# Side-chain changes in a minibinder against 3-hydroxyacyl-CoA dehydrogenase

Target, 3-hydroxyacyl-CoA dehydrogenase from Actinomycetota (possibly one domain): MSSAALARAHTPVPAPVPAAQKPRVLPAPASPYSRKRRTLGDPTPLACTVAKTALEVVLGGAGVETLTRWVAPELRESLAFQHSLARRAGVRAEPSVRIARVRVFRVSATAAEVSVVAQQGEHARAIAMRLEDVAGRWLTTVLEVG

Starting design, a 68-residue minibinder: EIHLFTLKRDGITVFVMAIIREDKKRKRYNGIIHVVDEGGHSRIVRFETDKPMTEEELKEFVKEILDQ

Here is the predicted structure of the unmutated complex.
């Protein structure tokens, strides 16, 4: 009985596909108790995107249009003014800004304060923000670039 | 390493922050996907992978997570 010869008939096809590795989701440590919660969730991704974009605006790169819904009107006007000044001075931010560090302090169910360190080429810039729950959405009400 | 991008899902803007770190001892990458949509719903998803991910790959991964 040479069943061993049949076992050698396995197809030695090389695996030509390099591992196109799919990320593996790990068990979540904690999740919200209910989908019916009235309080807004953690604003960190929104805050970081606003901080990055705001710095790009101040440097004369991106316009303020993408921020319109996420910053208070006074801030939007201030950023638009700073953008126009940078553009008139001939400043153009070629390298994109990246976020190096973020710290969020949720001061209440309706307010968060955020510190961001952004890298602008070789320089680090500090950005301080406050976000508040306005009509069921996070809105940036304070934004200061250091 | 922090990656920031936005996605649109059923007309709703979703803000994404992906934080990825290399575990050189295990030759793996560990990451966190942090999401908040414009309605204030947020999630944190942890993941790991054998290779670094580009921003484009992260976008596709997040889309899969959000689509169920």
């Amino acid at each position: 009985m040479s069943s061993a010869a049949l076992a050698r008939a396995h197809t030695p096809v090389p695996a030509p596909v390099p591992a196109a590795q799919k990320p593996r989701v790990l068990p979540a440590p904690a999740s919200p108790y209910s989908r019916k919660r009235r309080t807004l969730g953690d604003p960190t991704p929104l805050a970081c995107t606003v901080a990055k974009t705001a710095l790009e605006v101040v440097l004369g790169g991106a316009g303020v249009e993408t921020l319109t819904r996420w910053v208070a009107p006074e801030l939007r006007e201030s950023l638009a003014f700073q953008h126009s000044l940078a553009r008139r001075a001939g400043v153009r931010a070629e390298p994109s800004v990246r976020i190096a560090r973020v710290r969020v302090f949720r001061v209440s169910a309706t307010a968060a304060e955020v510190s961001v360190v952004a890298q602008q080429g070789e320089h680090a810039r500090a950005i301080a923000m406050r976000l508040e729950d306005v009509a069921g959405r996070w809105l940036t009400t304070v934004l200061e670039v250091g | 390493e922090i990656h920031l991008f936005t996605l649109k899902r059923d007309g709703i803007t979703v803000f994404v922050m992906a934080i990825i770190r290399e575990d050189k001892k295990r030759k793996r990458y560990n990451g966190i996907i942090h999401v908040v949509d414009e309605g204030g719903h947020s999630r944190i998803v942890r993941f790991e992978t054998d290779k670094p991910m580009t921003e484009e790959e992260l976008k596709e991964f997040v889309k899969e997570i959000l689509d169920q």

The site has two main parts. The binder's sheet covers a target helix bearing Pro45, Leu46 and Cys48, along with nearby Trp70 and Ile99. The binder's fourth strand pairs with a target loop running from Pro23 to Leu26. All structures and outcomes here come from computational prediction and assessment of the interface, not from measurement.

## Trial 1: H41R/R43M

H41R/R43M ranks far worse than the starting design. Binder His41 has no consistent target contact, and Arg43 lies near the like-charged target Arg35. Methionine should relieve that repulsion, yet the variant cannot be placed reliably on the target. The old contacts do not explain this.

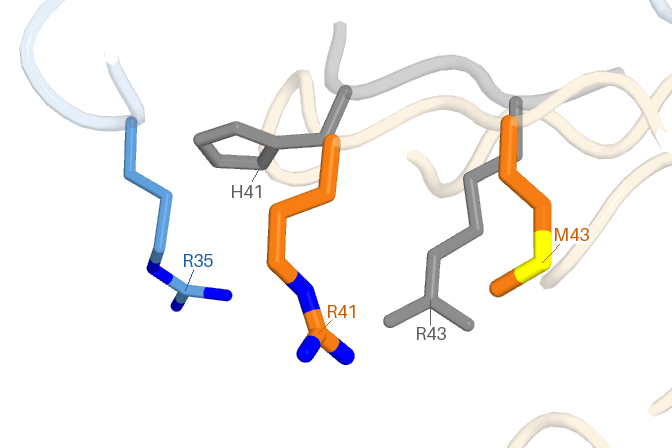
H41R/R43M overlaid on the earlier pose near target Arg35, with old side chains gray, new ones orange and target residues blue. These views use one predicted model apiece and draw its polar contacts as dashes; a bond that most other predictions lack is treated as absent in the text.

## Trial 2: F15M/R46F

With F15M/R46F, predicted affinity is much lower than at the start. Binder Phe15 rests against target Pro45, Leu46, Thr49 and Trp70, while binder Arg46 contacts target Leu26 and shares a backbone hydrogen bond with it. No dependable complex emerges. Flexible methionine may fill the ring's space poorly, though either change could be responsible.

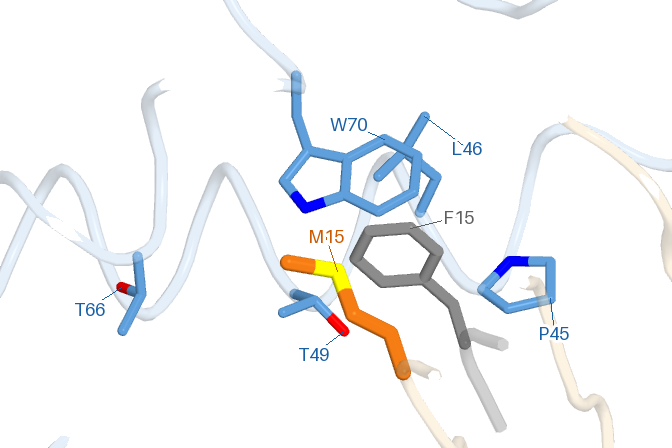
F15M with target Pro45, Leu46, Thr49, Thr66 and Trp70.

## Trial 3: E38Q/R46L

E38Q/R46L scores far below the starting design. In a binder loop, Glu38 forms salt bridges with target Arg69 and Arg137 and leans on Trp70. Glutamine keeps the size but lacks the charge for those bridges. That is a plausible cost, but the variant's placement is uncertain and Leu46 may contribute.

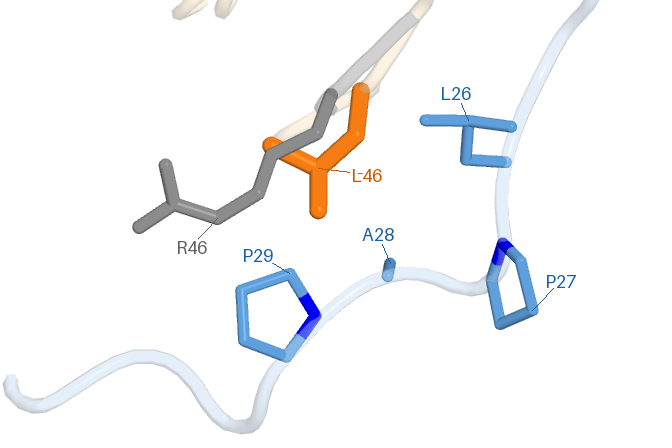
R46L with target Leu26, Pro27, Ala28 and Pro29.

## Trial 4: S42H/R46L

The modelled interaction gets much weaker with S42H/R46L. Binder Ser42 fits against target Gly41 and Asp42, hydrogen-bonding to the latter's backbone, where histidine may be too bulky. Like both earlier variants lacking Arg46, this one has no reliable pose, although none tests that loss alone.

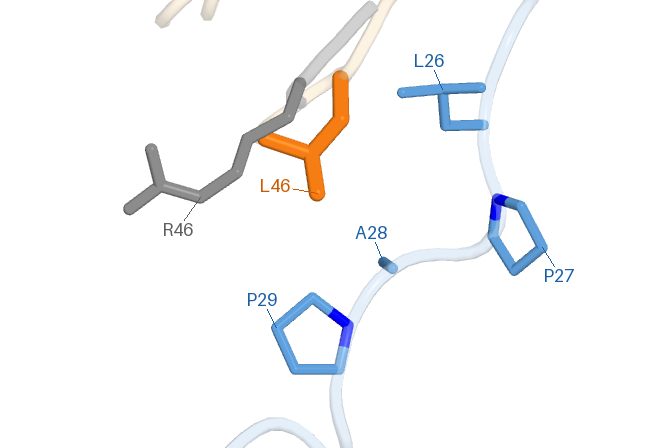
R46L beside the target stretch from Leu26 to Pro29.

## Trial 5: V45A/D50G

V45A/D50G is predicted to bind far more weakly than the start. Binder Ala45 only grazes target Val25, which valine contacts well, and binder Phe47 loses target Pro23. Binder position 50 trades contact with target Gln21 for a backbone hydrogen bond to Ala20. The new bond apparently cannot offset the lost nonpolar packing.

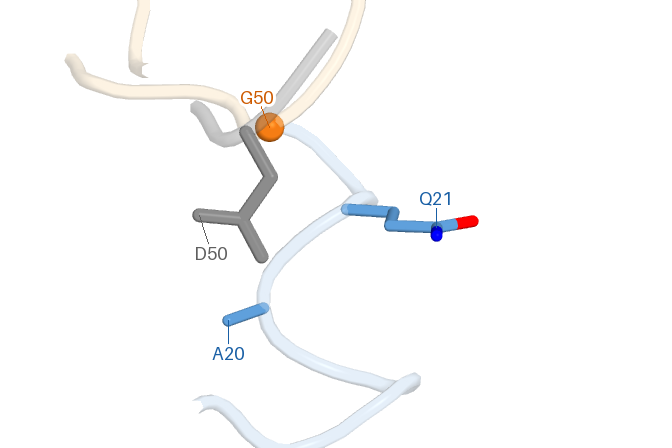
D50G with target Ala20 and Gln21.

## Trial 6: H34Q/K51R

Against the starting design, H34Q/K51R ranks far worse. His34, on the binder's third strand, lies against target Pro45, while binder Lys51 has no lasting partner. Losing the ring's contact may matter, but the predicted complex is too uncertain to show what replaces it.

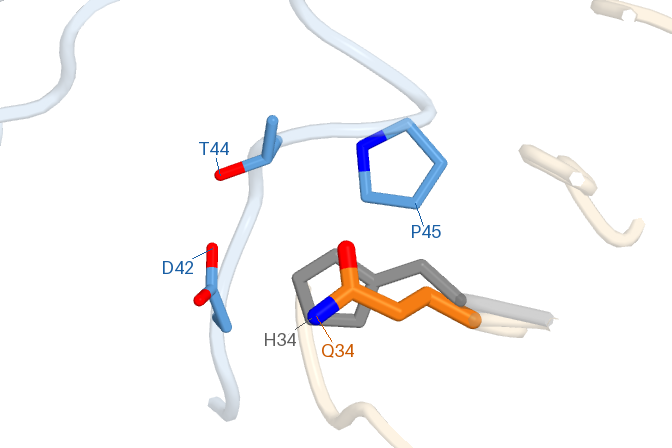
H34Q overlaid on the earlier pose, with target Asp42, Thr44 and Pro45.

## Trial 7: E48I/K51R

E48I/K51R ranks better than the start and becomes the best design so far. Binder position 48 gives up its salt bridge to target Arg24 but keeps their backbone hydrogen bond, and isoleucine lies against both Arg24 and Leu26. Binder Arg51 just brushes target Gln21. Arginine's long carbon chain offers a nonpolar surface that may suit isoleucine, though the two changes are not separated.

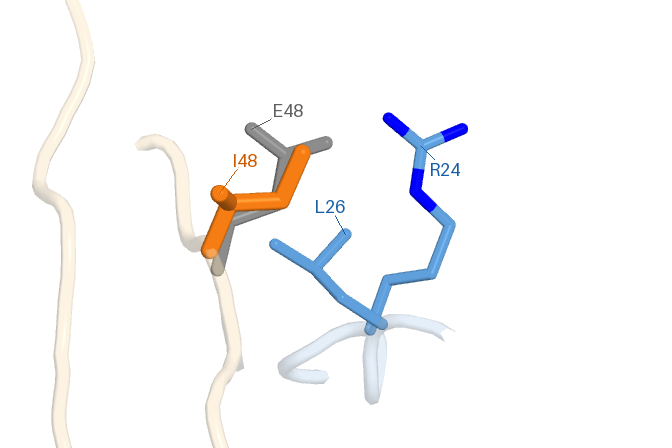
E48I with target Arg24 and Leu26.

## Trial 8: M17W/S42F

Adding M17W/S42F leaves predicted affinity far lower than for the best design so far. Binder Met17 meets target Thr44 and Pro45, and binder Ser42 meets target Gly41. Large rings may crowd these close approaches, but no trustworthy pose is available to confirm it.

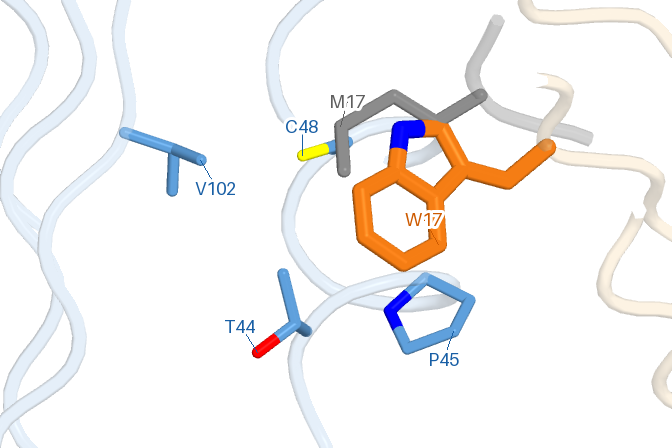
M17W with target Thr44, Pro45, Cys48 and Val102.

## Trial 9: E38K/S42T

E38K/S42T scores far below the best design so far. Lysine puts a positive charge where binder Glu38 pairs with target Arg69, and threonine adds a methyl group near target Gly41. The variant has no well-defined placement. Charge repulsion is a likely cause, with crowding also possible.

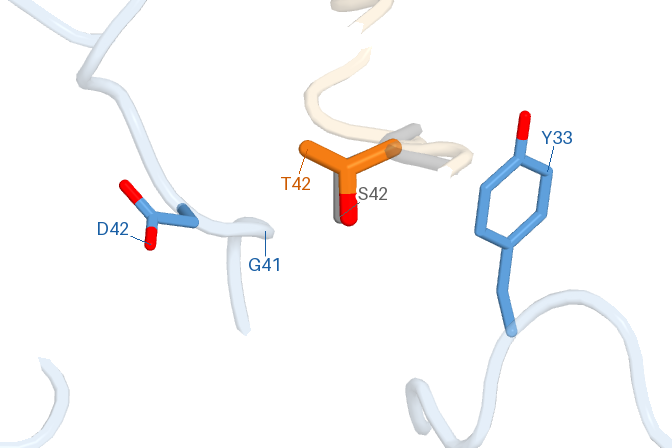
S42T overlaid on the earlier pose, with target Tyr33, Gly41 and Asp42.

## Trial 10: L4D/V45K

With L4D/V45K, the modelled interaction gets much weaker. Leu4, on the binder's first strand, nestles among target Cys48, Lys52 and Ile99, and binder Val45 meets target Val25. Both changes put charge into largely nonpolar contacts. The cost of stripping water from those charges may explain why no reliable complex is predicted.

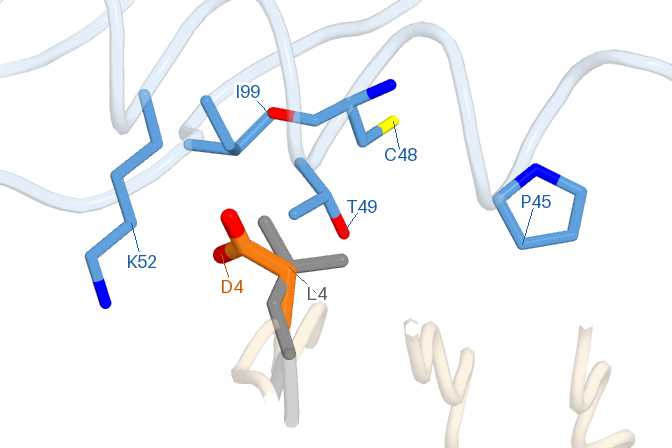
L4D with target Pro45, Cys48, Thr49, Lys52 and Ile99.

## Trial 11: V35L/R43M

V35L/R43M is predicted to bind more tightly than the best design so far, and both changes are kept. Binder position 35 skims target Pro45 before and after, and binder position 43 has no persistent contact in either design. The contacts leave the gain unexplained. Met43 is acceptable here, which casts suspicion on H41R in trial 1, although the backgrounds differ.

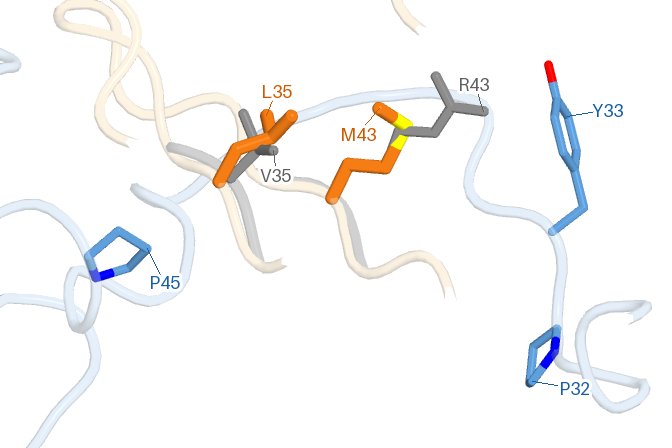
V35L/R43M with target Pro32, Tyr33 and Pro45.

## Trial 12: L35Y/G40Y

L35Y/G40Y ranks far worse than the best design so far. Binder Tyr40 reaches target Arg38, Thr39 and Leu40 but lacks glycine's backbone hydrogen bond to target Gly41. Binder Ser42 gains target Asp42, while binder Val36 loses target Pro43 and Leu46. Position 35 stays marginal. Glycine may allow a close backbone approach that tyrosine disrupts.

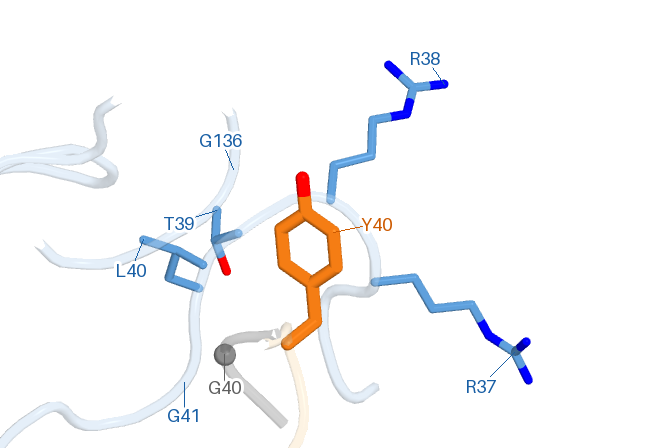
G40Y with target Arg37 through Gly41 and Gly136.

## Trial 13: E38D/I48M

E38D/I48M scores about level with the best design so far and is not kept. Binder Asp38 retains the salt bridge to target Arg69 and the contact with Trp70. Binder Met48 preserves the interactions with target Arg24 and Leu26, though binder Leu4 loses target Lys52. Both changed positions seem to tolerate a new shape with similar chemistry.

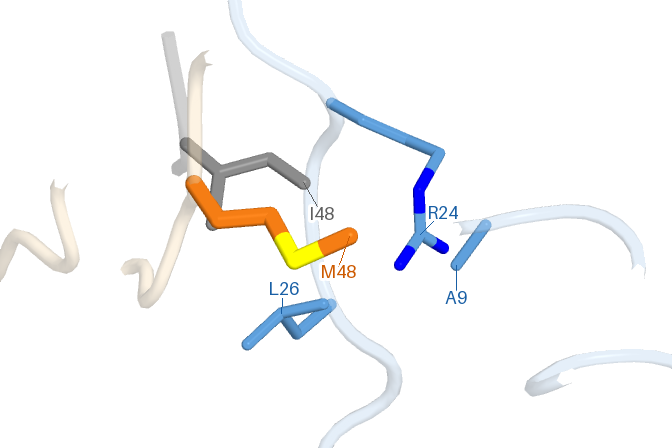
I48M with target Ala9, Arg24 and Leu26.

## Trial 14: M17I/E38L

Predicted affinity is far lower with M17I/E38L. Leucine cannot replace binder Glu38's salt bridge to target Arg69, and isoleucine brings a branched side chain to the spot facing target Thr44 and Pro45. The new pose is unresolved, but the outcome fits a need for negative charge at position 38.

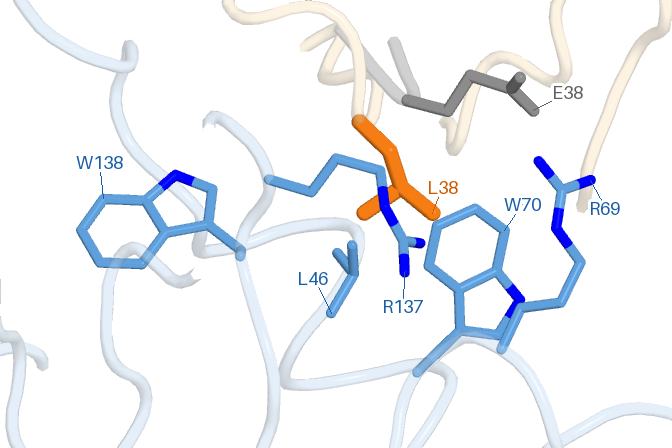
E38L overlaid on the earlier pose, with target Leu46, Arg69, Trp70, Arg137 and Trp138.

## Trial 15: H34K/L35Y

The modelled interaction gets stronger with H34K/L35Y, making this the best design so far. Binder Lys34 touches target Asp42 and Pro45 more lightly than histidine does, Tyr35 remains peripheral, and binder Val36 loses target Pro43. These contacts do not account for the gain, though lysine may be attracted to Asp42 as the glutamine of trial 6 would not be. Tolerance of Tyr35 points to G40Y as the likelier problem in trial 12.

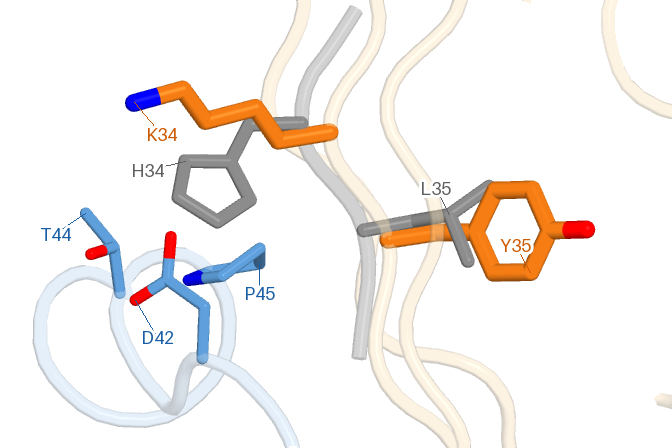
H34K/L35Y with target Asp42, Thr44 and Pro45.

## Trial 16: D50E/E57L

D50E/E57L leaves the ranking essentially unchanged and is not carried forward. Binder Glu50 forms a salt bridge with target Arg24, whereas Asp50 has no regular partner in the best design so far. Binder Met17 gains target Cys48, and position 57 in the binder's helix stays without steady contact. An exposed salt bridge may add little because water competes for both charges.

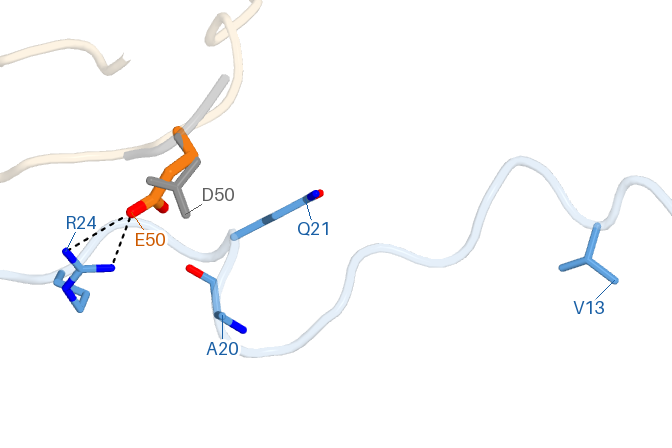
D50E with target Val13, Ala20, Gln21 and Arg24.

## Trial 17: E38Q/F61R

E38Q/F61R is predicted to bind much more weakly than the best design so far. Binder Gln38 keeps target Trp70 but loses the bridges to Arg69 and Arg137. Binder Arg61 abandons phenylalanine's contacts with target Pro23 and Val25. The binder shifts, separating its Arg46 from target Leu26 and its Val36 from target Leu46. Loosening both parts of the site together probably explains the drop.

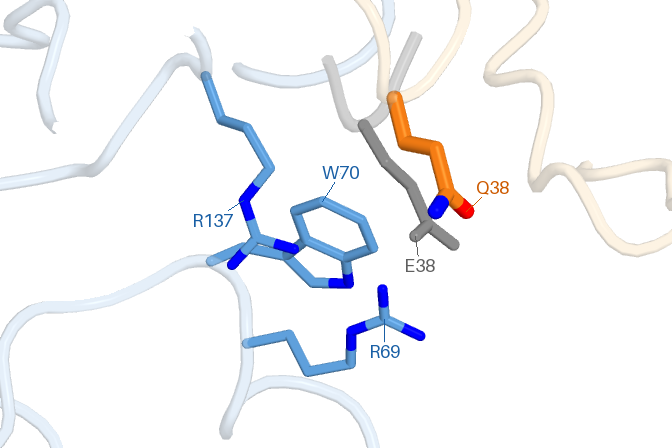
E38Q with target Arg69, Trp70 and Arg137.

## Final design: H34K/V35Y/R43M/E48I/K51R

The best design overall comes from trial 15. It ranks far better than the start, and its interface is predicted with confidence.

Final sequence: EIHLFTLKRDGITVFVMAIIREDKKRKRYNGIIKYVDEGGHSMIVRFITDRPMTEEELKEFVKEILDQ

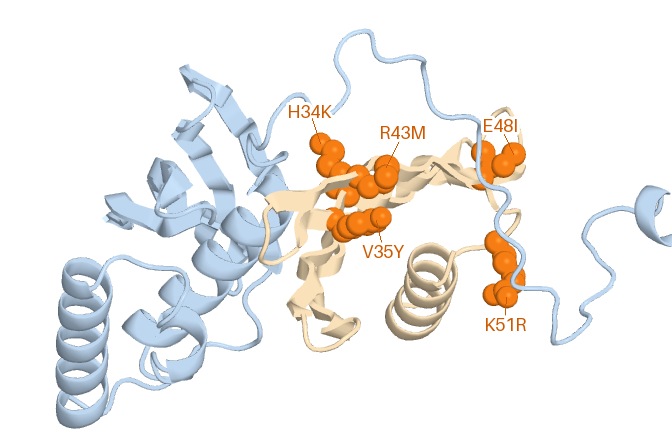
The final complex, with the target pale blue, the binder pale orange and side chains that differ from the start as orange spheres.

## What the predictions favor

Over the target helix and its neighbors, the predictions favor nonpolar binder side chains: Ile2, Leu4, Phe15, Met17 and Val36. Along the target loop, they favor a second nonpolar group of binder Val45, Phe47, Ile48, Met53 and Phe61, with backbone hydrogen bonds from positions 46 and 48. An acid at binder position 38 suits target Arg69 and Arg137, and the binder's small Gly40 and Ser42 suit the target backbone at Gly41 and Asp42. Binder Lys34, Tyr35, Met43 and Arg51 accompany gains, but their separate roles are unresolved.

Because every change comes paired with another, the cautions are inferences. The predictions disfavor removing the negative charge at binder position 38, enlarging 40 or 42, replacing Arg46, and shrinking, overfilling or adding charge to the nonpolar contacts.